Client: The target is a hemerythrin-like domain-containing protein from Azospirillum: MASVTVSTTLYRDHHASVGQLVDRIESQLAAPSVASDPASLIATVRELFGIFAVHLSLEDSALYPRLLAHRDTRLRSTAARFQAEMGDLRGRFDLYRTRWPGPVAVAKDPAAFVRETRDVVAALKHRIGREDRELYDLIDRAGLASVA

The starting design is a 94-residue minibinder: NRLERELYRRLDKVERILRRVRRGGENPEEDFAEAFRELRVVERLLRKLQSELDDWGYSRKAEKREVQVLKLFLEAEERVARARRRRRRRRRRR

This is the structural model for those sequences.
């Protein structure tokens, strides 16, 4: 039985790009003028959603199917848990997008936009941190064990 | 849109490189590294395109195309890794 050598390199690269955008958003959210001049924040959030949508689609269609069929029981159970939790994160992003479709909606309640942006970005940051520490590290260790 | 046309041109280039890796071209590791570098250009183009669109999304067509190309990237990565493992096994038996 081939021990599946699943590479995390591309997925971690996506996480690095997302992390850079999160850092920029956090800086923008800290600016005193963000509520009265949100255009840069809006643009950066759109960049984030673009990358994260591709990342999630790739995980769903390429990563999780391989992990859920993996011979390593710990990988299978961990992947199943992360996959089950992903639906909630997608729901939060979908609601956020519906609430804040553009500058007109933002202008009606800039304070709520800032709060909800902070919340959704924190949820994303928490998720990718957990994936790095709990899922991707496990994948890497399983790959090293199979090579040895 | 000029950015969207450039994005598709780059994705087509990446696909051509990855298919060369799949066919077992002369330097598959070098081709694979080139494909990865081109994917960074693709990412920058997508970010700029997304920041300029009026909707909160991305082009759904562009997303689907990028995911297709990324799946080819993952296949090429596995092919390169498998070839490296075979070379190590041969050296050990000698």
């Amino acid at each position: 039985m081939a021990s599946v050598t699943v590479s995390t390199t591309l997925y971690r690269d996506h996480h690095a790009s997302v992390g850079q955008l999160v850092d920029r958003i956090e800086s923008q959210l800290a600016a005193p003028s963000v509520a009265s001049d949100p255009a840069s924040l809006i643009a950066t959030v759109r960049e984030l959603f673009g990358i994260f949508a591709v990342h999630l689609s790739l995980e769903d269609s390429a990563l999780y199917p391989r992990l859920l069929a993996h011979r390593d029981t710990r990988l299978r159970s961990t992947a199943a848990r992360f996959q089950a939790e992903m639906g909630d994160l997608r729901g939060r992003f979908d609601l956020y997008r519906t609430r804040w479709p553009g500058p007109v909606a933002v202008a009606k309640d800039p304070a709520a936009f800032v709060r909800e942006t902070r919340d959704v970005v924190a949820a994303l940051k928490h998720r990718i941190g957990r994936e790095d520490r709990e899922l991707y590290d496990l994948i890497d260790r399983a790959g090293l064990a199979s090579v040895a | 849109n000029r950015l969207e046309r450039e994005l598709y041109r780059r994705l087509d280039k990446v696909e051509r490189i990855l298919r060369r890796v799949r066919r077992g071209g002369e330097n598959p590791e070098e081709d694979f590294a080139e494909a990865f570098r081109e994917l960074r250009v693709v990412e920058r183009l997508l970010r700029k395109l997304q920041s300029e669109l009026d909707d909160w999304g991305y082009s759904r067509k562009a997303e689907k195309r990028e995911v297709q190309v990324l799946k080819l990237f993952l296949e090429a990565e596995e092919r390169v890794a498998r070839a490296r493992r075979r070379r190590r096994r041969r050296r050990r038996r000698r």

How does it sit?

Consultant: Its second helix sets F36, E43 and R47 against target D13, S17 and E47, respectively. The following loop hydrogen-bonds to target R46 and places W56 by target W100 and P101. The third helix lays L70, F73 and L74 around target L10. All structures here are modeled, so every effect on binding is a prediction, not a measurement.

Client: Call the best design so far the parent. What does F36L+W56F do?

Consultant: It gives a predicted loss. L36 lets go of target D13. F56 stays in the tryptophan's pocket but lacks its hydrogen bond to the target W100 backbone. Either swap could be responsible.

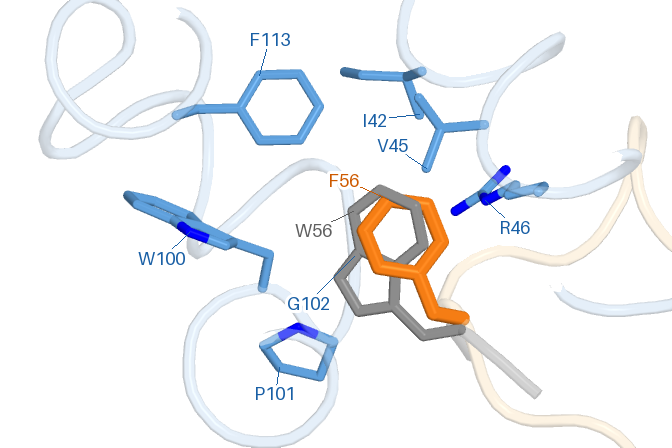
W56F near target R46, W100 and P101, with the old side chain gray, the new one orange and target residues blue. These views use one predicted model apiece and draw its polar contacts as dashes; the description keeps to bonds found in a majority of the models.

Client: And R47K+S51F, in the second helix?

Consultant: The calculation strongly disfavors it. Lysine keeps the charge but loses arginine's salt bridge to target E47 and its packing against target L21 and I51. Position 51 trades target E47 for A43.

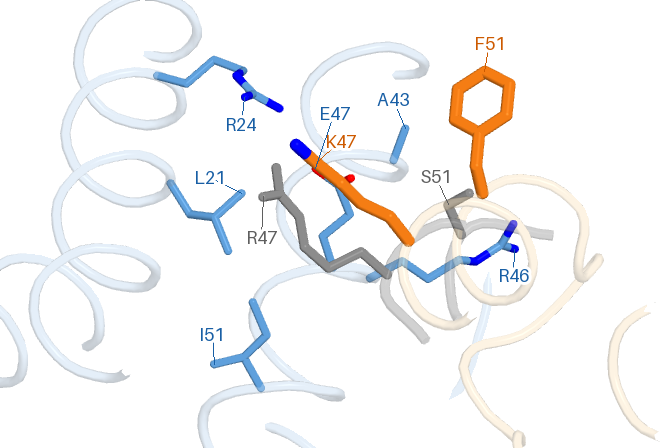
R47K+S51F with target L21, A43, E47 and I51.

Client: What about D54I+E66Y?

Consultant: A large predicted loss. In the parent, loop residue D54 makes a backbone hydrogen bond with target R46, and third-helix E66 rests on target V54. The mutant cannot be placed reliably, so its contacts offer no explanation.

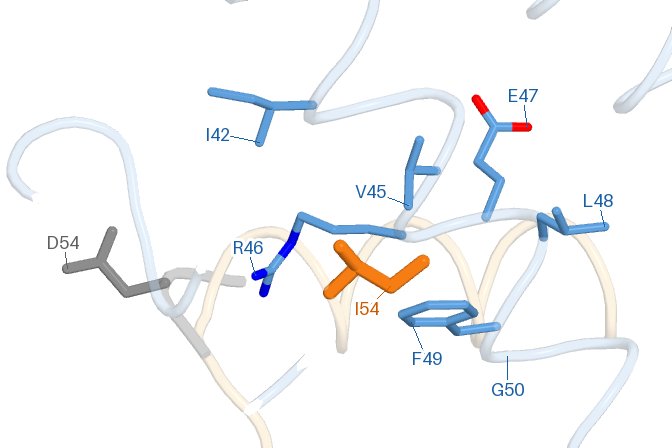
D54I laid onto the parent's pose, near target R46 and E47.

Client: How does Q50R+L74P fare?

Consultant: It is heavily disfavored by the calculation. Second-helix R50 adds target E47 and I51 to glutamine's contact with target G50, but P74 gives up leucine's packing on target L10, Y11 and L58. Proline may also distort the third helix.

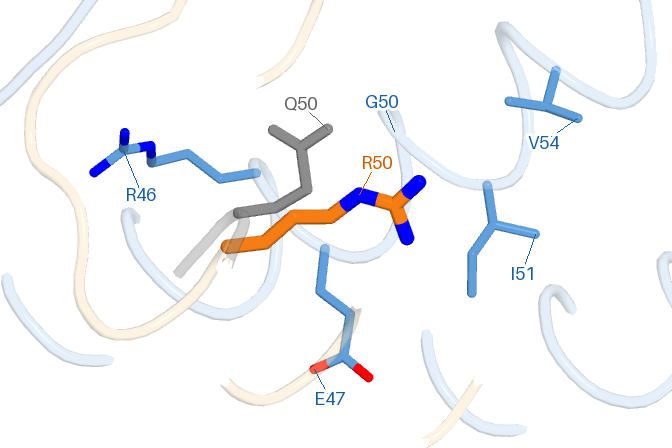
Q50R beside target E47, G50 and I51.

Client: W56Y+E63F?

Consultant: The predicted loss is large. The binder shifts, and neither new ring finds a lasting partner, whereas W56 fills its pocket in the parent and third-helix E63 lies against target A53 and V54.

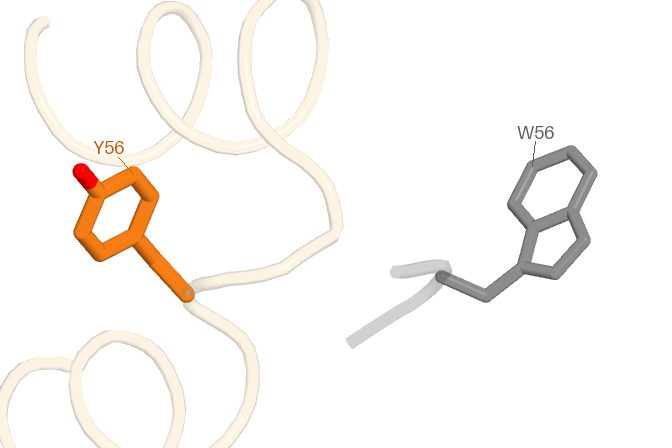
W56Y, with the parent laid onto the mutant's pose and no target residue within drawing range.

Client: What about F36E+W56Y?

Consultant: This too is strongly disfavored by the calculation. Tyrosine stays in the pocket here, but without tryptophan's hydrogen bonds to the target backbone. E36 loses contact with target D13, perhaps because the two acids repel.

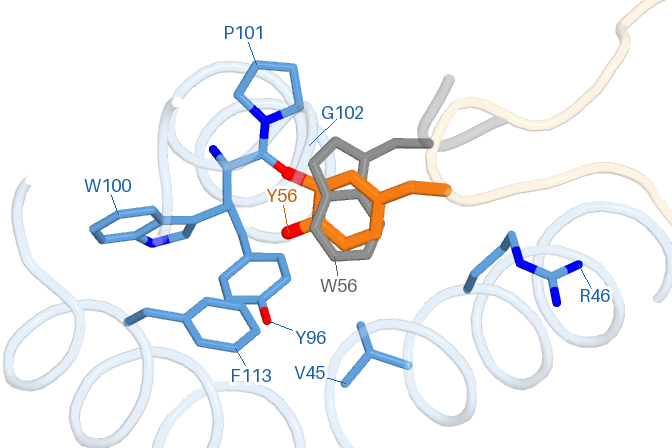
W56Y among target V45, R46, W100 and P101.

Client: And S51A+F73Y?

Consultant: The prediction is essentially unchanged. A51 keeps target E47 and adds target A43, while Y73 covers target L10 as phenylalanine does. A small residue and a ring seem to suffice, but the parent stays.

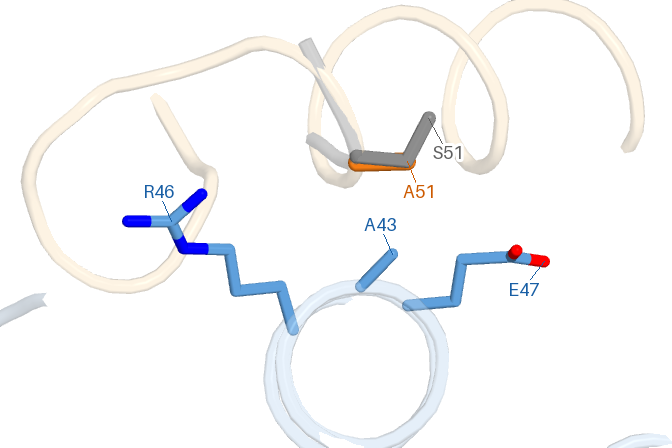
S51A beside target A43, R46 and E47.

Client: What happens with R47Y+L74F?

Consultant: A large predicted loss, with no dependable pose to interpret. Tyrosine cannot reproduce the salt bridge to target E47, and phenylalanine might crowd leucine's place among target L10, Y11 and L58.

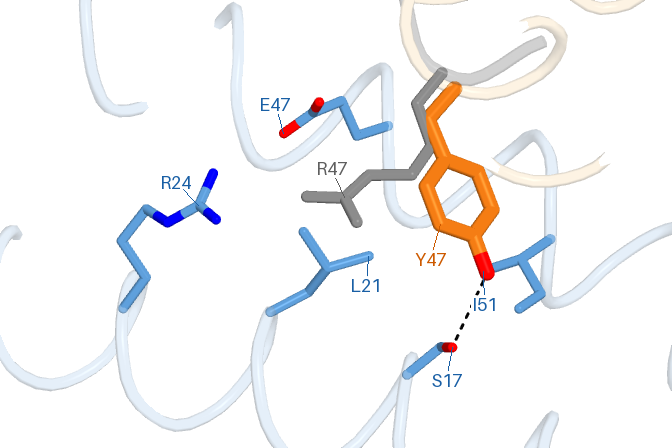
R47Y with target L21, R24, E47 and I51.

Client: V67A+R88W, in the third helix?

Consultant: The calculation disfavors it sharply. V67 and A67 both only graze target V54, S57 and L58, and W88 loses a faint contact with target V147. Those changes explain little, though binder Y58 and K71 also lose packing.

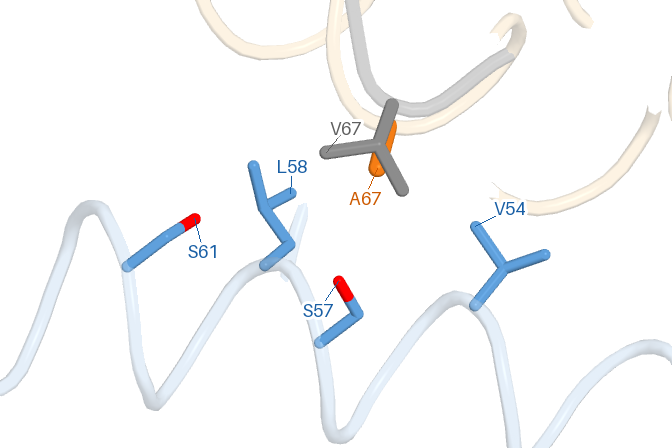
V67A near target V54, S57, L58 and S61.

Client: How about V67M+E77N?

Consultant: It brings a large predicted loss. Methionine may be too long for valine's spot, and third-helix E77, which hydrogen-bonds to target S7, becomes shorter and neutral. The pose is too uncertain to confirm either reason.

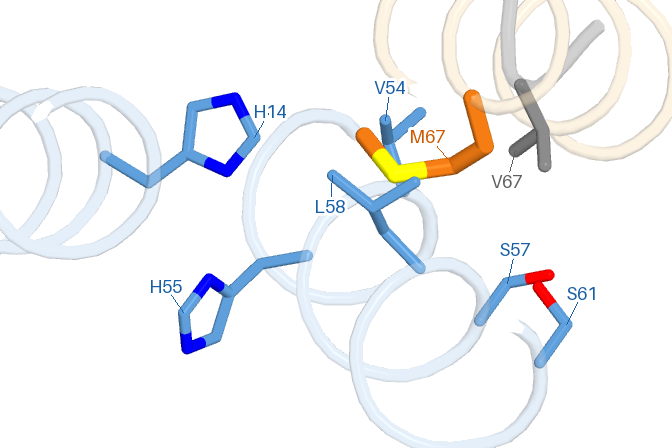
V67M laid onto the parent's pose, near target V54, S57 and L58.

Client: What does L53A+E63Q do?

Consultant: It gives a predicted gain and becomes the parent. In the binder's loop, A53 keeps the backbone hydrogen bond to target R46, which needs no leucine side chain. Q63 sits more lightly than glutamate on target A53 and V54. Removing a charge beside those nonpolar residues may help, but the contacts do not settle which swap matters.

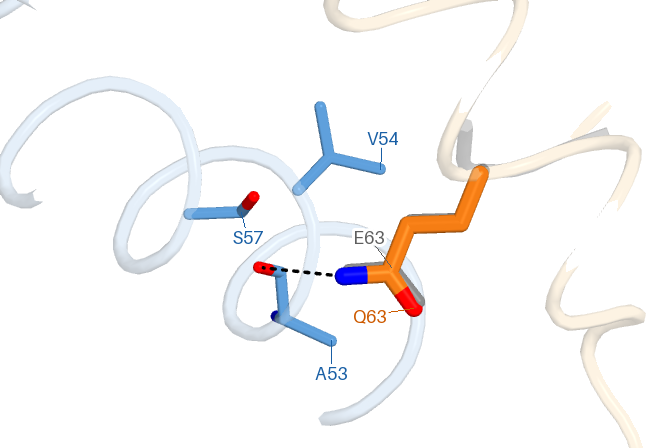
E63Q beside target A53, V54 and S57.

Client: And S51A+R82E on that parent?

Consultant: The calculation is about neutral, so neither swap is kept. Alanine meets target E47 as serine does, and third-helix position 82 has no stable target partner with either charge.

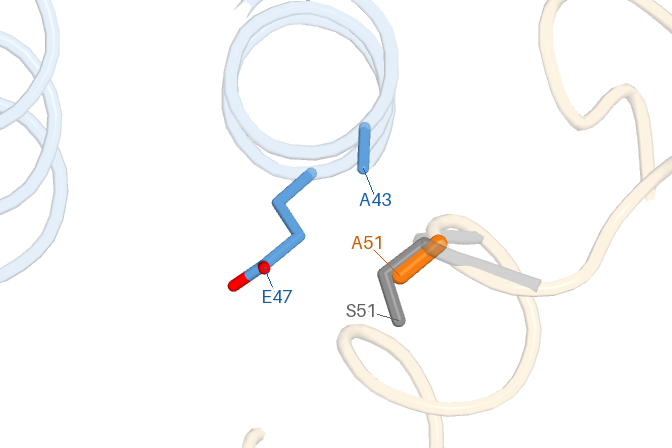
S51A with target A43 and E47.

Client: Q50N+F73N?

Consultant: This mutant shows a large predicted loss. The shorter N50 only brushes target G50, and N73 nearly loses target L10. Since tyrosine is tolerated at 73, a ring probably covers that leucine better than a small amide can.

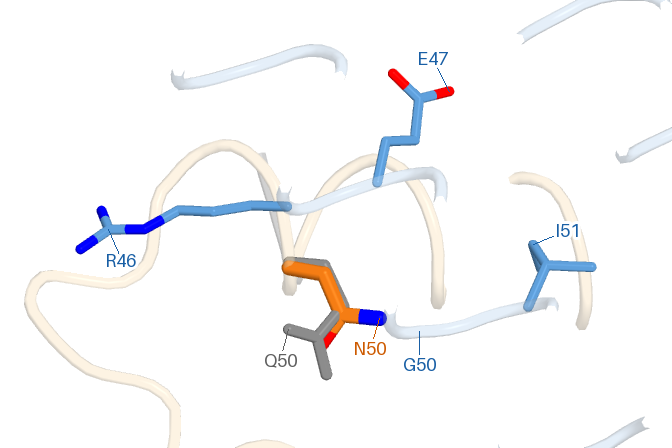
Q50N near target R46, E47, G50 and I51.

Client: How does R47M+L70V compare?

Consultant: It is strongly disfavored by the calculation. M47 still touches target E47 and I51 but loses the salt bridge and target L21. V70 retains target L10 and L58, yet nearby binder L74 loses both, so either helix could be at fault.

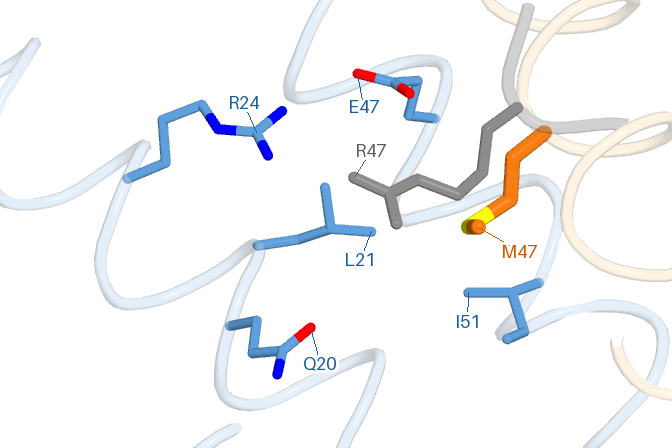
R47M with target L21, E47 and I51.

Client: What about F36R+Q50S?

Consultant: The calculation favors it, and it becomes the parent. R36 replaces a ring's contact with a salt bridge to target D13, plausibly a better match for an acid. S50 has little contact with target G50, but binder L46 now settles there, perhaps using the freed room. Neither swap can be credited alone.

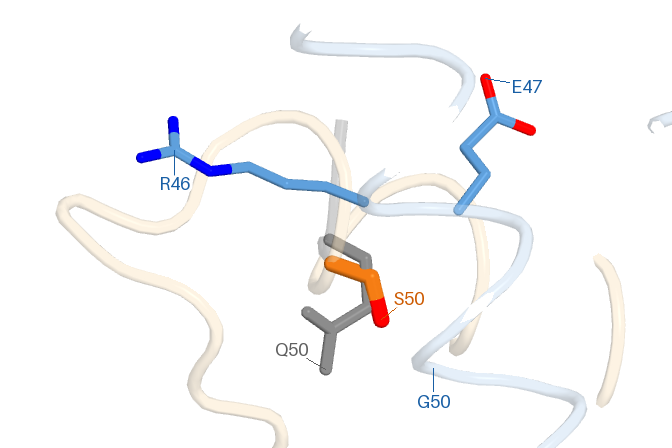
Q50S beside target R46, E47 and G50.

Client: And R47D+E66R?

Consultant: A large predicted loss follows. D47 faces target E47 with a like charge in place of a salt bridge. Binder R66 still rests on target V54, but the pose moves and R36 loses its bridge to target D13.

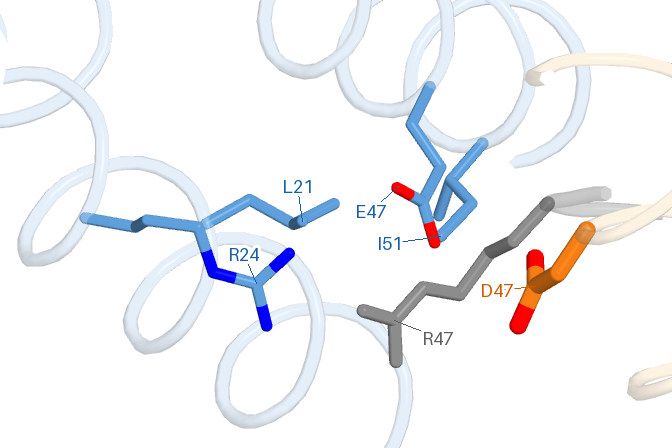
R47D with target L21, R24, E47 and I51.

Client: What of E43F+E77F?

Consultant: It is disfavored by the calculation. F43 lies against target H14, S17 and I51, and F77 against target S7, but the glutamates' hydrogen bonds to both serines are gone. The new packing apparently does not compensate.

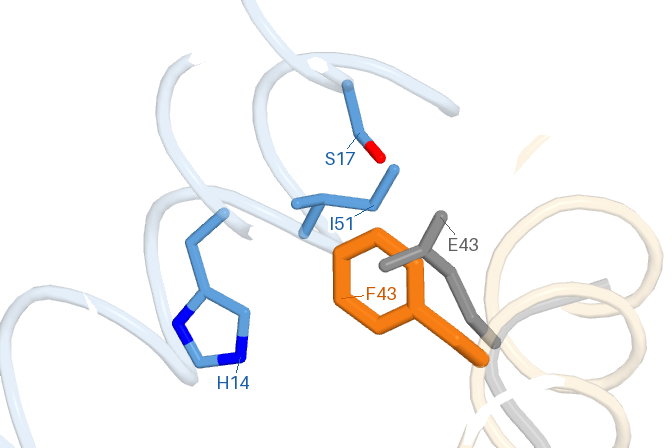
E43F beside target H14, S17 and I51.

Client: Which design comes out best?

Consultant: The one carrying F36R+Q50S+L53A+E63Q, a predicted gain over the start with a confidently modeled interface: NRLERELYRRLDKVERILRRVRRGGENPEEDFAEARRELRVVERLLRKLSSEADDWGYSRKAQKREVQVLKLFLEAEERVARARRRRRRRRRRR

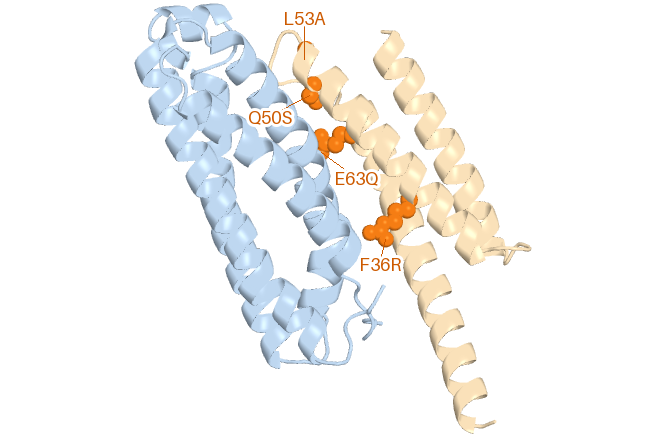
The whole final complex, target pale blue and binder pale orange, with side chains that differ from the start as orange spheres.

Client: So what does this target want from a binder?

Consultant: The swaps come in pairs, so preferences at single positions are inferences. On the second helix, the predictions favor arginines at 36 and 47, facing target D13 and E47, with R47 also reaching across target L21 and I51. Serine at 50 is favored alongside R36, and serine or alanine suits 51.

In the loop, they favor W56, which both fills the pocket by target W100 and P101 and hydrogen-bonds to the backbone there. Binder positions 53 to 55 make backbone hydrogen bonds with target R46, and alanine is enough at 53.

On the third helix, they favor neutral Q63, valine at 67, and leucines at 70 and 74 with a ring at 73 over the nonpolar patch of target L10, Y11 and L58.

They argue against replacing R47, even with lysine, shrinking W56, putting acids opposite target acids, placing proline in the third helix, or trading the hydrogen bonds of binder E43 and E77 for aromatic bulk.